Mutating a minibinder against aspartate kinase

The target is a bacterial aspartate kinase, possibly a single domain of it: MLTLRRLNDTFAIHRWPVDSAIPAAAFSASWFSITRTDEELSLVIPSYITLPSTHRSDGWQALAVVGPLDFSLTGILAGLSGTLAQAGISIFAISTFDTDILLIKAEHMEAAMNSLQQAGYRIESAPTPTALT

The starting minibinder, our first baseline, is: SRREVLEELKELAKEIAAKAEREGDPELLDFGQMADLYALAIEEAESEEQAQELIQQGIEYAEAQPDSEDVREVLELLREARRAQ

Modelled complex:
């Protein structure tokens, strides 16, 4: 049975044209995820990093799978996303070398955690948010 | 017009970044790149309220930087954009 941990920060998702420079300020964040395709430059970053974008989605919170996960494991993301889809909850998913991170709108986070717990996933108690950073 | 001011800001931002690369100045490079992103975001704003919010954010960003001629020129253009339509 997988364990997830709620992360402390709120996140924003920024979109810029594909040829935009990657802001150096992103590297001041506790973490970020950036993807460049032939159509966009997309950045997920904690909201405490202020960046200039017009095309932006705010108010995301995160659940991280407690890992590391082995590449040979199958169905981890499918199980998580399927459980949340049955509850009508949209996600933004990020896979890294070690793990998966699910972004969920703040207004849906409690329902998401409840649905995952009812499906048998364990949610670790988060430490107190880092309110002073 | 604001569009003309923003085009001038984009050109200045590119000149600053080019100078920063020639001089090996990573902080100045970051500043030039951020100025370019502010010009882009302000140009793409969907309302005057959003444009003014982005302009004010850019002004505050520039005011937080170490004082220099490059920073002052960017700041002047942002303030000019704030006054323009």
């Amino acid at each position: 049975m997988l364990t997830l941990r709620r992360l402390n920060d709120t996140f924003a998702i920024h979109r810029w044209p594909v040829d935009s420079a990657i802001p150096a300020a992103a590297f001041s964040a506790s973490w970020f995820s950036i993807t460049r395709t032939d159509e966009e430059l997309s950045l997920v970053i904690p909201s405490y990093i202020t960046l200039p974008s017009t095309h932006r989605s705010d108010g995301w919170q995160a659940l991280a799978v407690v890992g590391p996960l082995d590449f040979s494991l199958t169905g981890i993301l499918a199980g998580l996303s399927g459980t949340l889809a049955q509850a009508g909850i949209s996600i933004f998913a990020i896979s890294t070398f070690d793990t998966d991170i699910l972004l969920i709108k703040a207004e849906h986070m409690e329902a998401a955690m409840n649905s995952l717990q009812q499906a048998g996933y364990r949610i670790e108690s988060a430490p107190t948010p880092t309110a002073l950073t | 017009s604001r569009r003309e001011v923003l085009e001038e800001l984009k050109e200045l931002a590119k000149e600053i970044a080019a100078k920063a690369e020639r001089e090996g100045d990573p902080e100045l490079l970051d500043f030039g790149q951020m100025a370019d992103l502010y010009a882009l975001a302000i140009e793409e704003a969907e309302s005057e309220e959003q444009a003014q919010e982005l302009i004010q954010q850019g002004i505050e960003y520039a005011e937080a930087q170490p004082d220099s001629e490059d920073v002052r020129e960017v700041l002047e253009l942002l303030r000019e954009a704030r006054r323009a339509q």

All structures and binding effects here are computed, and only experiments could confirm them.

The binder's Leu37, in helix 2, rests against the target's Trp16 and Pro23. Does L37W bind better or worse than the baseline?

Result: Worse; predicted binding drops. The design has no reliable bound arrangement, perhaps because the rigid indole fits poorly where leucine sat.

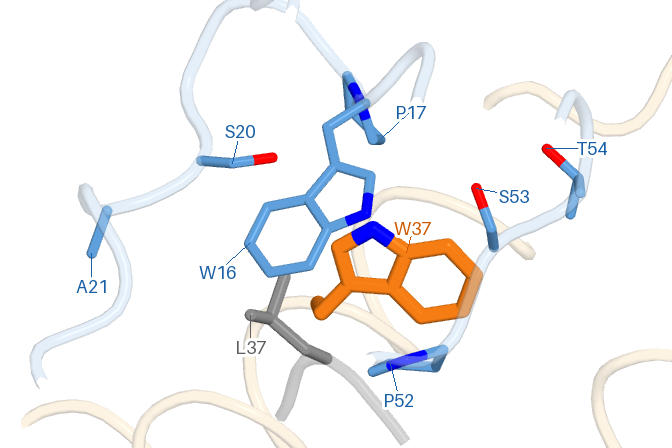
L37W near the target's Trp16 and Pro52, with the old side chain gray, the new one orange and target residues blue. Here and below, any dashes link polar atoms that lie close in one sampled model; some don't hold up in repeat predictions, and the text doesn't count them.

The binder's Tyr38 lies against the target's Pro52, and Gln57, in helix 3, against the target's Thr50. Would Y38W with Q57V hurt binding?

Result: Yes, it is predicted to hurt badly, and the docking becomes uncertain. Either the larger ring or the shorter, nonpolar valine could be responsible.

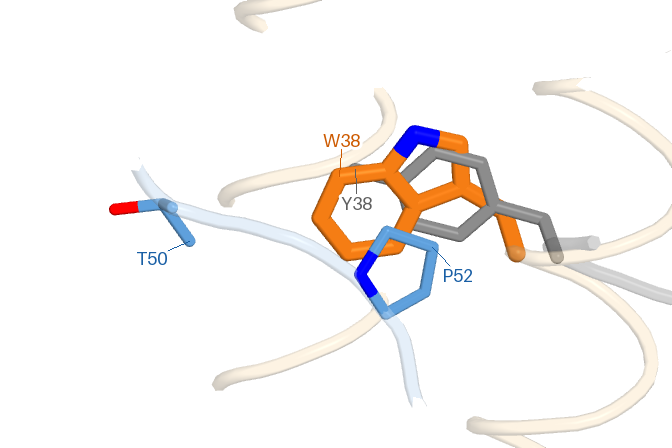
Y38W with the target's Thr50 and Pro52.

In binder helix 3, Leu54 grazes the target's Pro52, Ser53 and Thr54, while Gln57 meets its Thr50. Does L54V with Q57N improve or spoil binding?

Result: It is predicted to spoil it, leaving no dependable placement. Both side chains shorten, which may loosen the packing of helix 3.

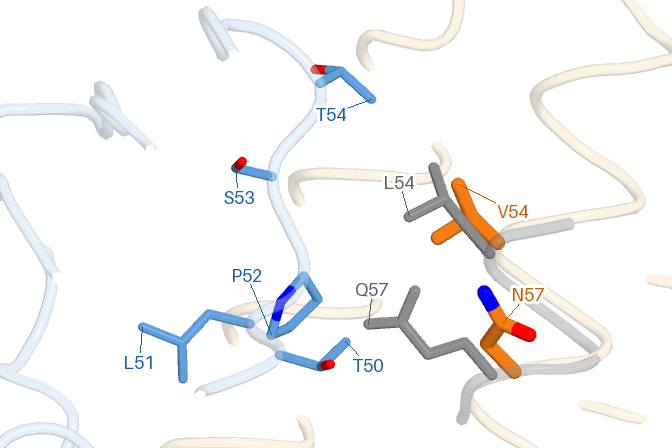
L54V and Q57N beside target residues Thr50 to Thr54.

The binder's Glu44 brushes the target's Pro17, Thr54 and His55, and the binder's Gln50 brushes that same threonine. Is E44K with Q50R better or worse?

Result: Much worse in the prediction, with no clear binding position. Added positive charge may be unwelcome here, though these faint contacts explain little.

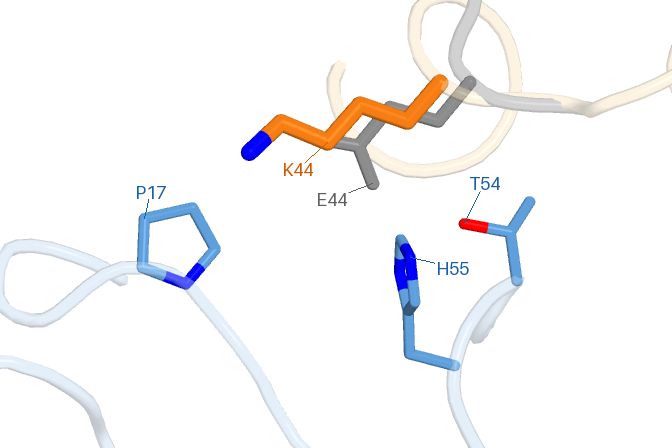
E44K near the target's Pro17, Thr54 and His55.

The binder's Tyr38 and Ala41 both touch the target's Pro52; Ala41 also meets Ser53 and hydrogen-bonds through its backbone to Thr54. Would Y38Q with A41V hurt?

Result: Yes, modelled binding weakens. Gln38 hardly reaches Pro52, and Val41 keeps alanine's packing but loses the hydrogen bond. Elsewhere the binder gains contacts, including with the target's Pro23 and Ala25, and loses those with Ala21 and Pro17. Losing the aromatic ring or adding a branched valine could each shift the fit.

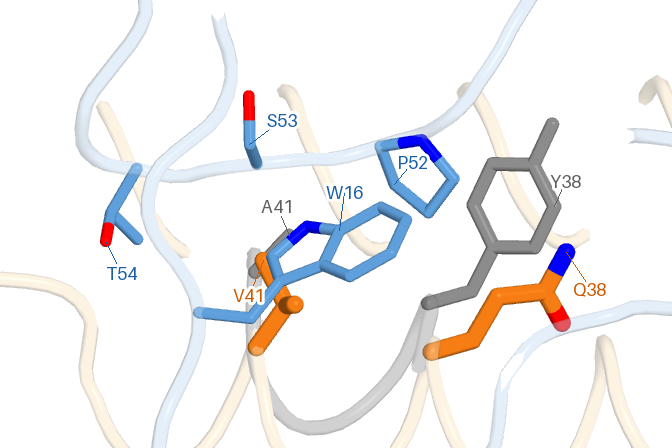
Y38Q and A41V near the target's Pro52, Ser53 and Thr54.

The binder's Leu54 only skims target residues Pro52 to Thr54. Does L54K improve or spoil binding?

Result: It is expected to spoil it severely, and no convincing complex forms. Such light contact does not explain the loss; leucine may help hold the binder's own helices together.

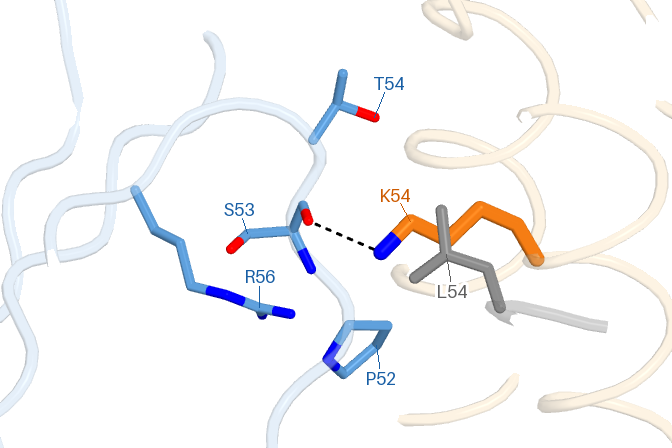
L54K near the target's Pro52, Thr54 and Arg56.

The binder's Gln57 leans on the target's Thr50. Is Q57N alone better or worse?

Result: Worse; computed binding falls. Asn57 has no lasting target contact, apparently being too short. The binder's Leu37 picks up the target's Pro52, but Leu40 lets go of Pro17. This mutation could account for some of the earlier loss alongside L54V.

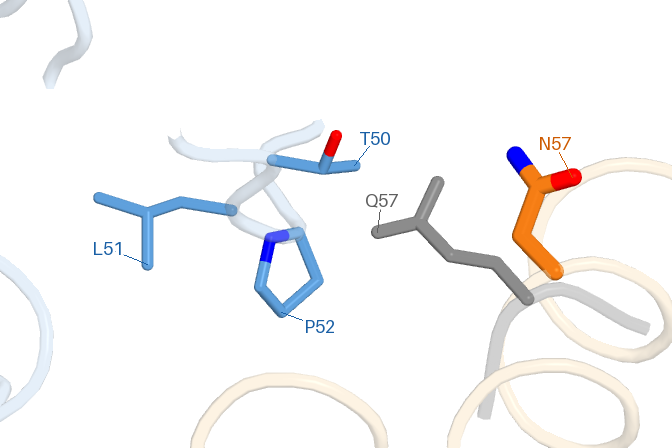
Q57N with the target's Thr50, Leu51 and Pro52.

The binder's Ala41 sits against the target's Pro52 and Ser53, its backbone bonded to Thr54. Would A41K hurt?

Result: Yes, a large loss is predicted, with no trustworthy docking. A plausible cause is burying a charge without a partner.

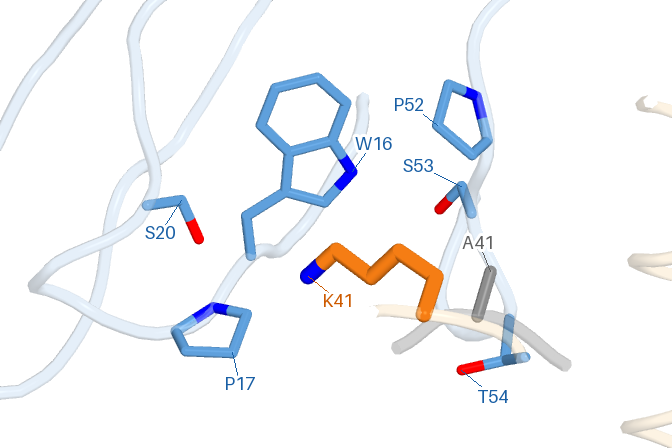
A41K among the target's Trp16, Pro17, Pro52 and Ser53.

The binder's Leu40, in helix 2, touches Pro17 in a target loop. Does L40M improve or spoil binding?

Result: It is predicted to improve it, and L40M joins the baseline. Met40 keeps Pro17 and extends to the target's Asp19 and Ser20. New hydrogen bonds run from the binder's Gln33 to the target backbone at Ile22 and Ala24, and from its Asp36 to the backbone at Ala21. The longer, flexible methionine probably follows the loop more closely.

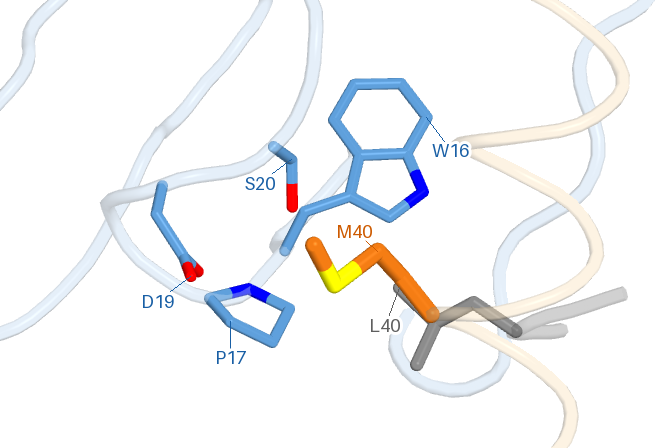
L40M beside the target's Pro17, Asp19 and Ser20.

The binder's Ala41 now meets the target's Ser53 and keeps its backbone bond to Thr54, which the binder's Gln50 grazes. Is A41H with Q50Y better or worse?

Result: Far worse by prediction, and the binder's placement is unresolved. Either new ring might crowd the region around Thr54.

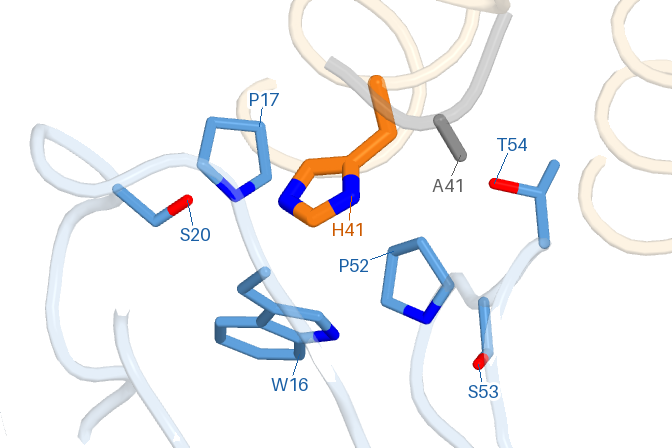
A41H near the target's Pro17, Ser53 and Thr54.

The binder's Ala41 offers just a methyl group to the target's Ser53, alongside its backbone bond to Thr54. Would A41L hurt?

Result: No, it is expected to help, and the baseline takes on A41L. Leu41 packs against the target's Pro17, Pro52, Ser53 and Thr54, though the backbone bond goes. The binder's Asp30 regains Ala24 and its Glu44 hydrogen-bonds to Thr54, while the recent bonds from Gln33 and Asp36 disappear. Leucine seems to fill the space between two target loops without lysine's charge.

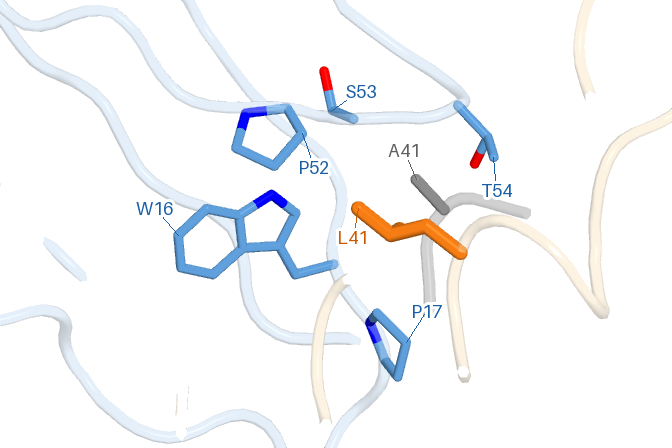
A41L with the target's Pro17, Pro52, Ser53 and Thr54.

The binder's Leu41 spans the target's Pro17 and Pro52 to Thr54, and Leu54 lightly touches the latter stretch. Does L41F with L54A improve or spoil binding?

Result: It is predicted to spoil it greatly, with no credible bound position. Phenylalanine may overfill the site, or alanine may leave a gap in the binder.

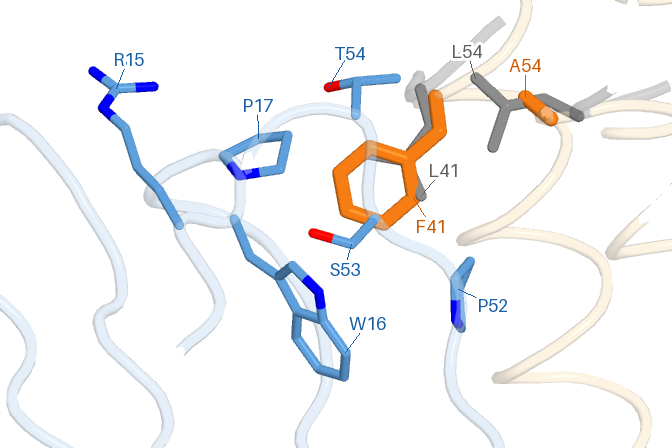
L41F and L54A near the target's Trp16, Pro17 and Pro52.

The binder's Gln56, in helix 3, has no regular contact with the target. Is Q56E better or worse?

Result: Neither; predicted binding is about the same, so the baseline stays. Glu56 also remains clear of the target, probably too distant for its charge to matter.

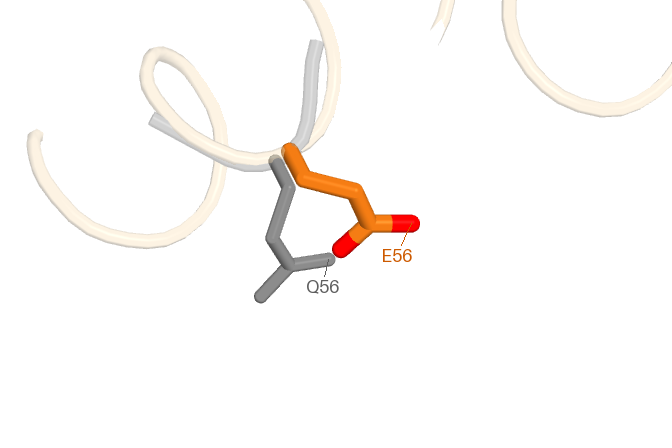
Q56E, with no target residue close enough to draw.

In binder helix 2, Gln33 touches the target's Ala21, and Asp36 has no lasting partner. Would Q33H with D36K hurt?

Result: No, the pair is predicted to help, and both enter the baseline. His33 keeps the Ala21 contact, while Lys36 forms a salt bridge with the target's Asp19. Trading a like charge for an opposite one is a plausible explanation, but neither mutation is tested alone.

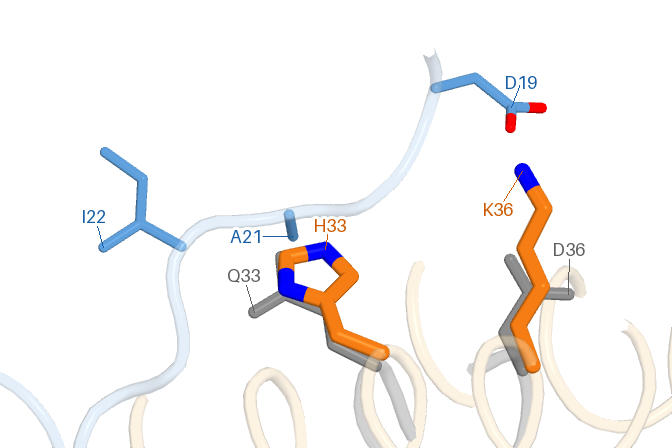
Q33H and D36K beside the target's Asp19, Ala21 and Ile22.

The binder's Leu37 rests on the target's Trp16. Does L37K improve or spoil binding?

Result: It spoils modelled binding severely, and the docking is no longer reliable. Lysine likely brings charge to a spot that needs a well-fitted nonpolar group.

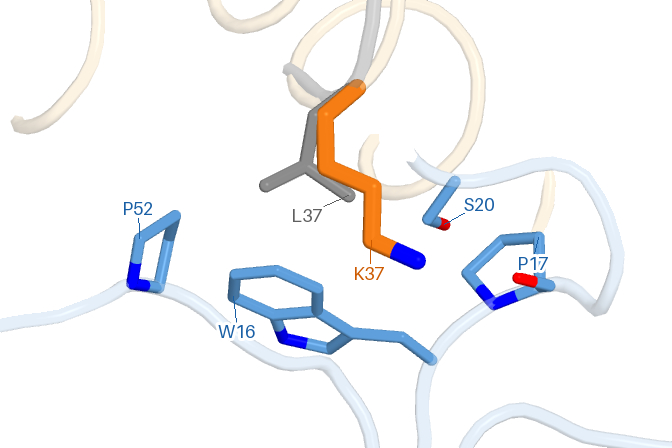
L37K overlaid on the baseline's pose, near the target's Trp16 and Pro17.

The binder's Glu76, in helix 4, makes no sustained target contact. Is E76K better or worse?

Result: Neither; the prediction hardly moves, and the baseline keeps Glu76. Lys76 finds no partner either, suggesting that charge this far from the interface matters little.

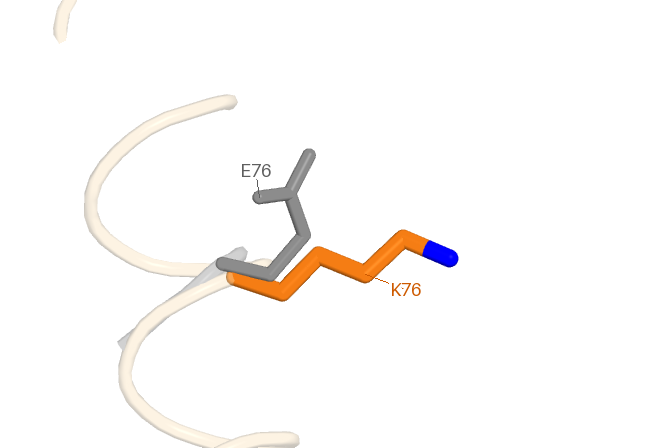
E76K, with no target residue near enough to show.

The binder's Met34 brushes the target's Pro23, Leu51 and Pro52, while Leu37 contacts its Trp16. Would M34V with L37F hurt?

Result: Yes, predicted binding falls sharply, with no settled arrangement. The ring may fit poorly, as tryptophan seemed to, but valine's shorter reach and weaker helix preference could also contribute.

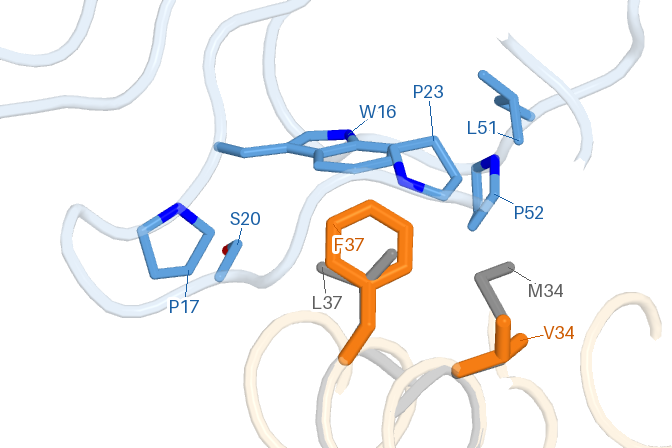
M34V and L37F overlaid on the baseline's pose, near the target's Trp16, Pro23 and Pro52.

The binder's Ala35 lies in helix 2 without a steady target partner. Does A35S improve or spoil binding?

Result: It seems to do neither in the prediction, and is not kept. Ser35 likewise stays off the target, so its hydroxyl probably has little to add.

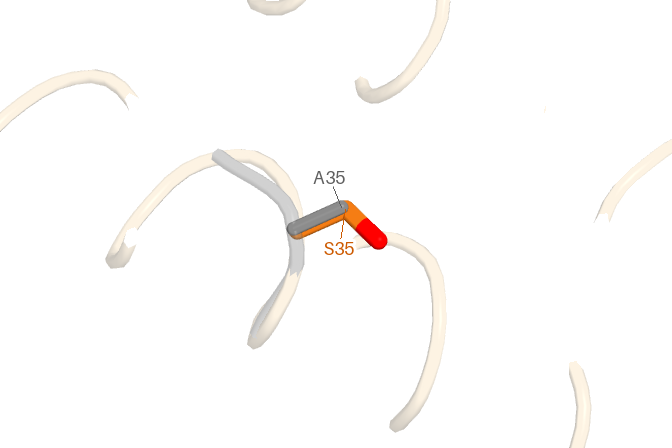
A35S, with no target residue within drawing range.

The best design carries Q33H, D36K, L40M and A41L, and is predicted to bind far better than the start, with a confidently modelled interface: SRREVLEELKELAKEIAAKAEREGDPELLDFGHMAKLYAMLIEEAESEEQAQELIQQGIEYAEAQPDSEDVREVLELLREARRAQ

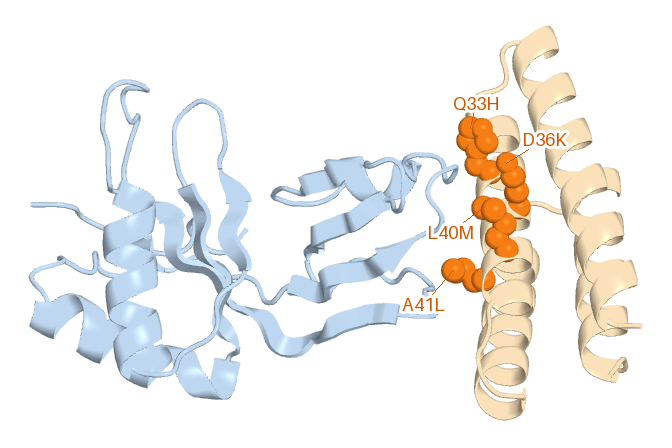
The whole final complex, with the target pale blue, the binder pale orange and the side chains changed from the start as orange spheres.

Against this target, the predictions favor a binder whose helix 2 presents a fitted nonpolar face: Leu37 on the target's Trp16, Tyr38 on Pro52, a flexible Met40 along Pro17 and Asp19, and Leu41 reaching from Pro17 to Pro52, Ser53 and Thr54.

Around that face they favor polar side chains with partners. The binder's Lys36 pairs with the target's Asp19, His33 rests on Ala21, and Asp30 hydrogen-bonds to the backbone of Ala24. At the other end, the binder's Glu44 and Gln50 hydrogen-bond to the target's Thr54, and Glu46 to His55.

The predictions argue against lysine at binder positions 37, 41 and 54, tryptophan at 37, and shortening Gln57 to asparagine. Rings at 41, phenylalanine at 37, replacements for Met34 or Tyr38, and positive charges at 44 and 50 also look risky, though each appears only in a paired mutation. The changes tried at 35, 56 and 76, which do not engage the target, make little predicted difference.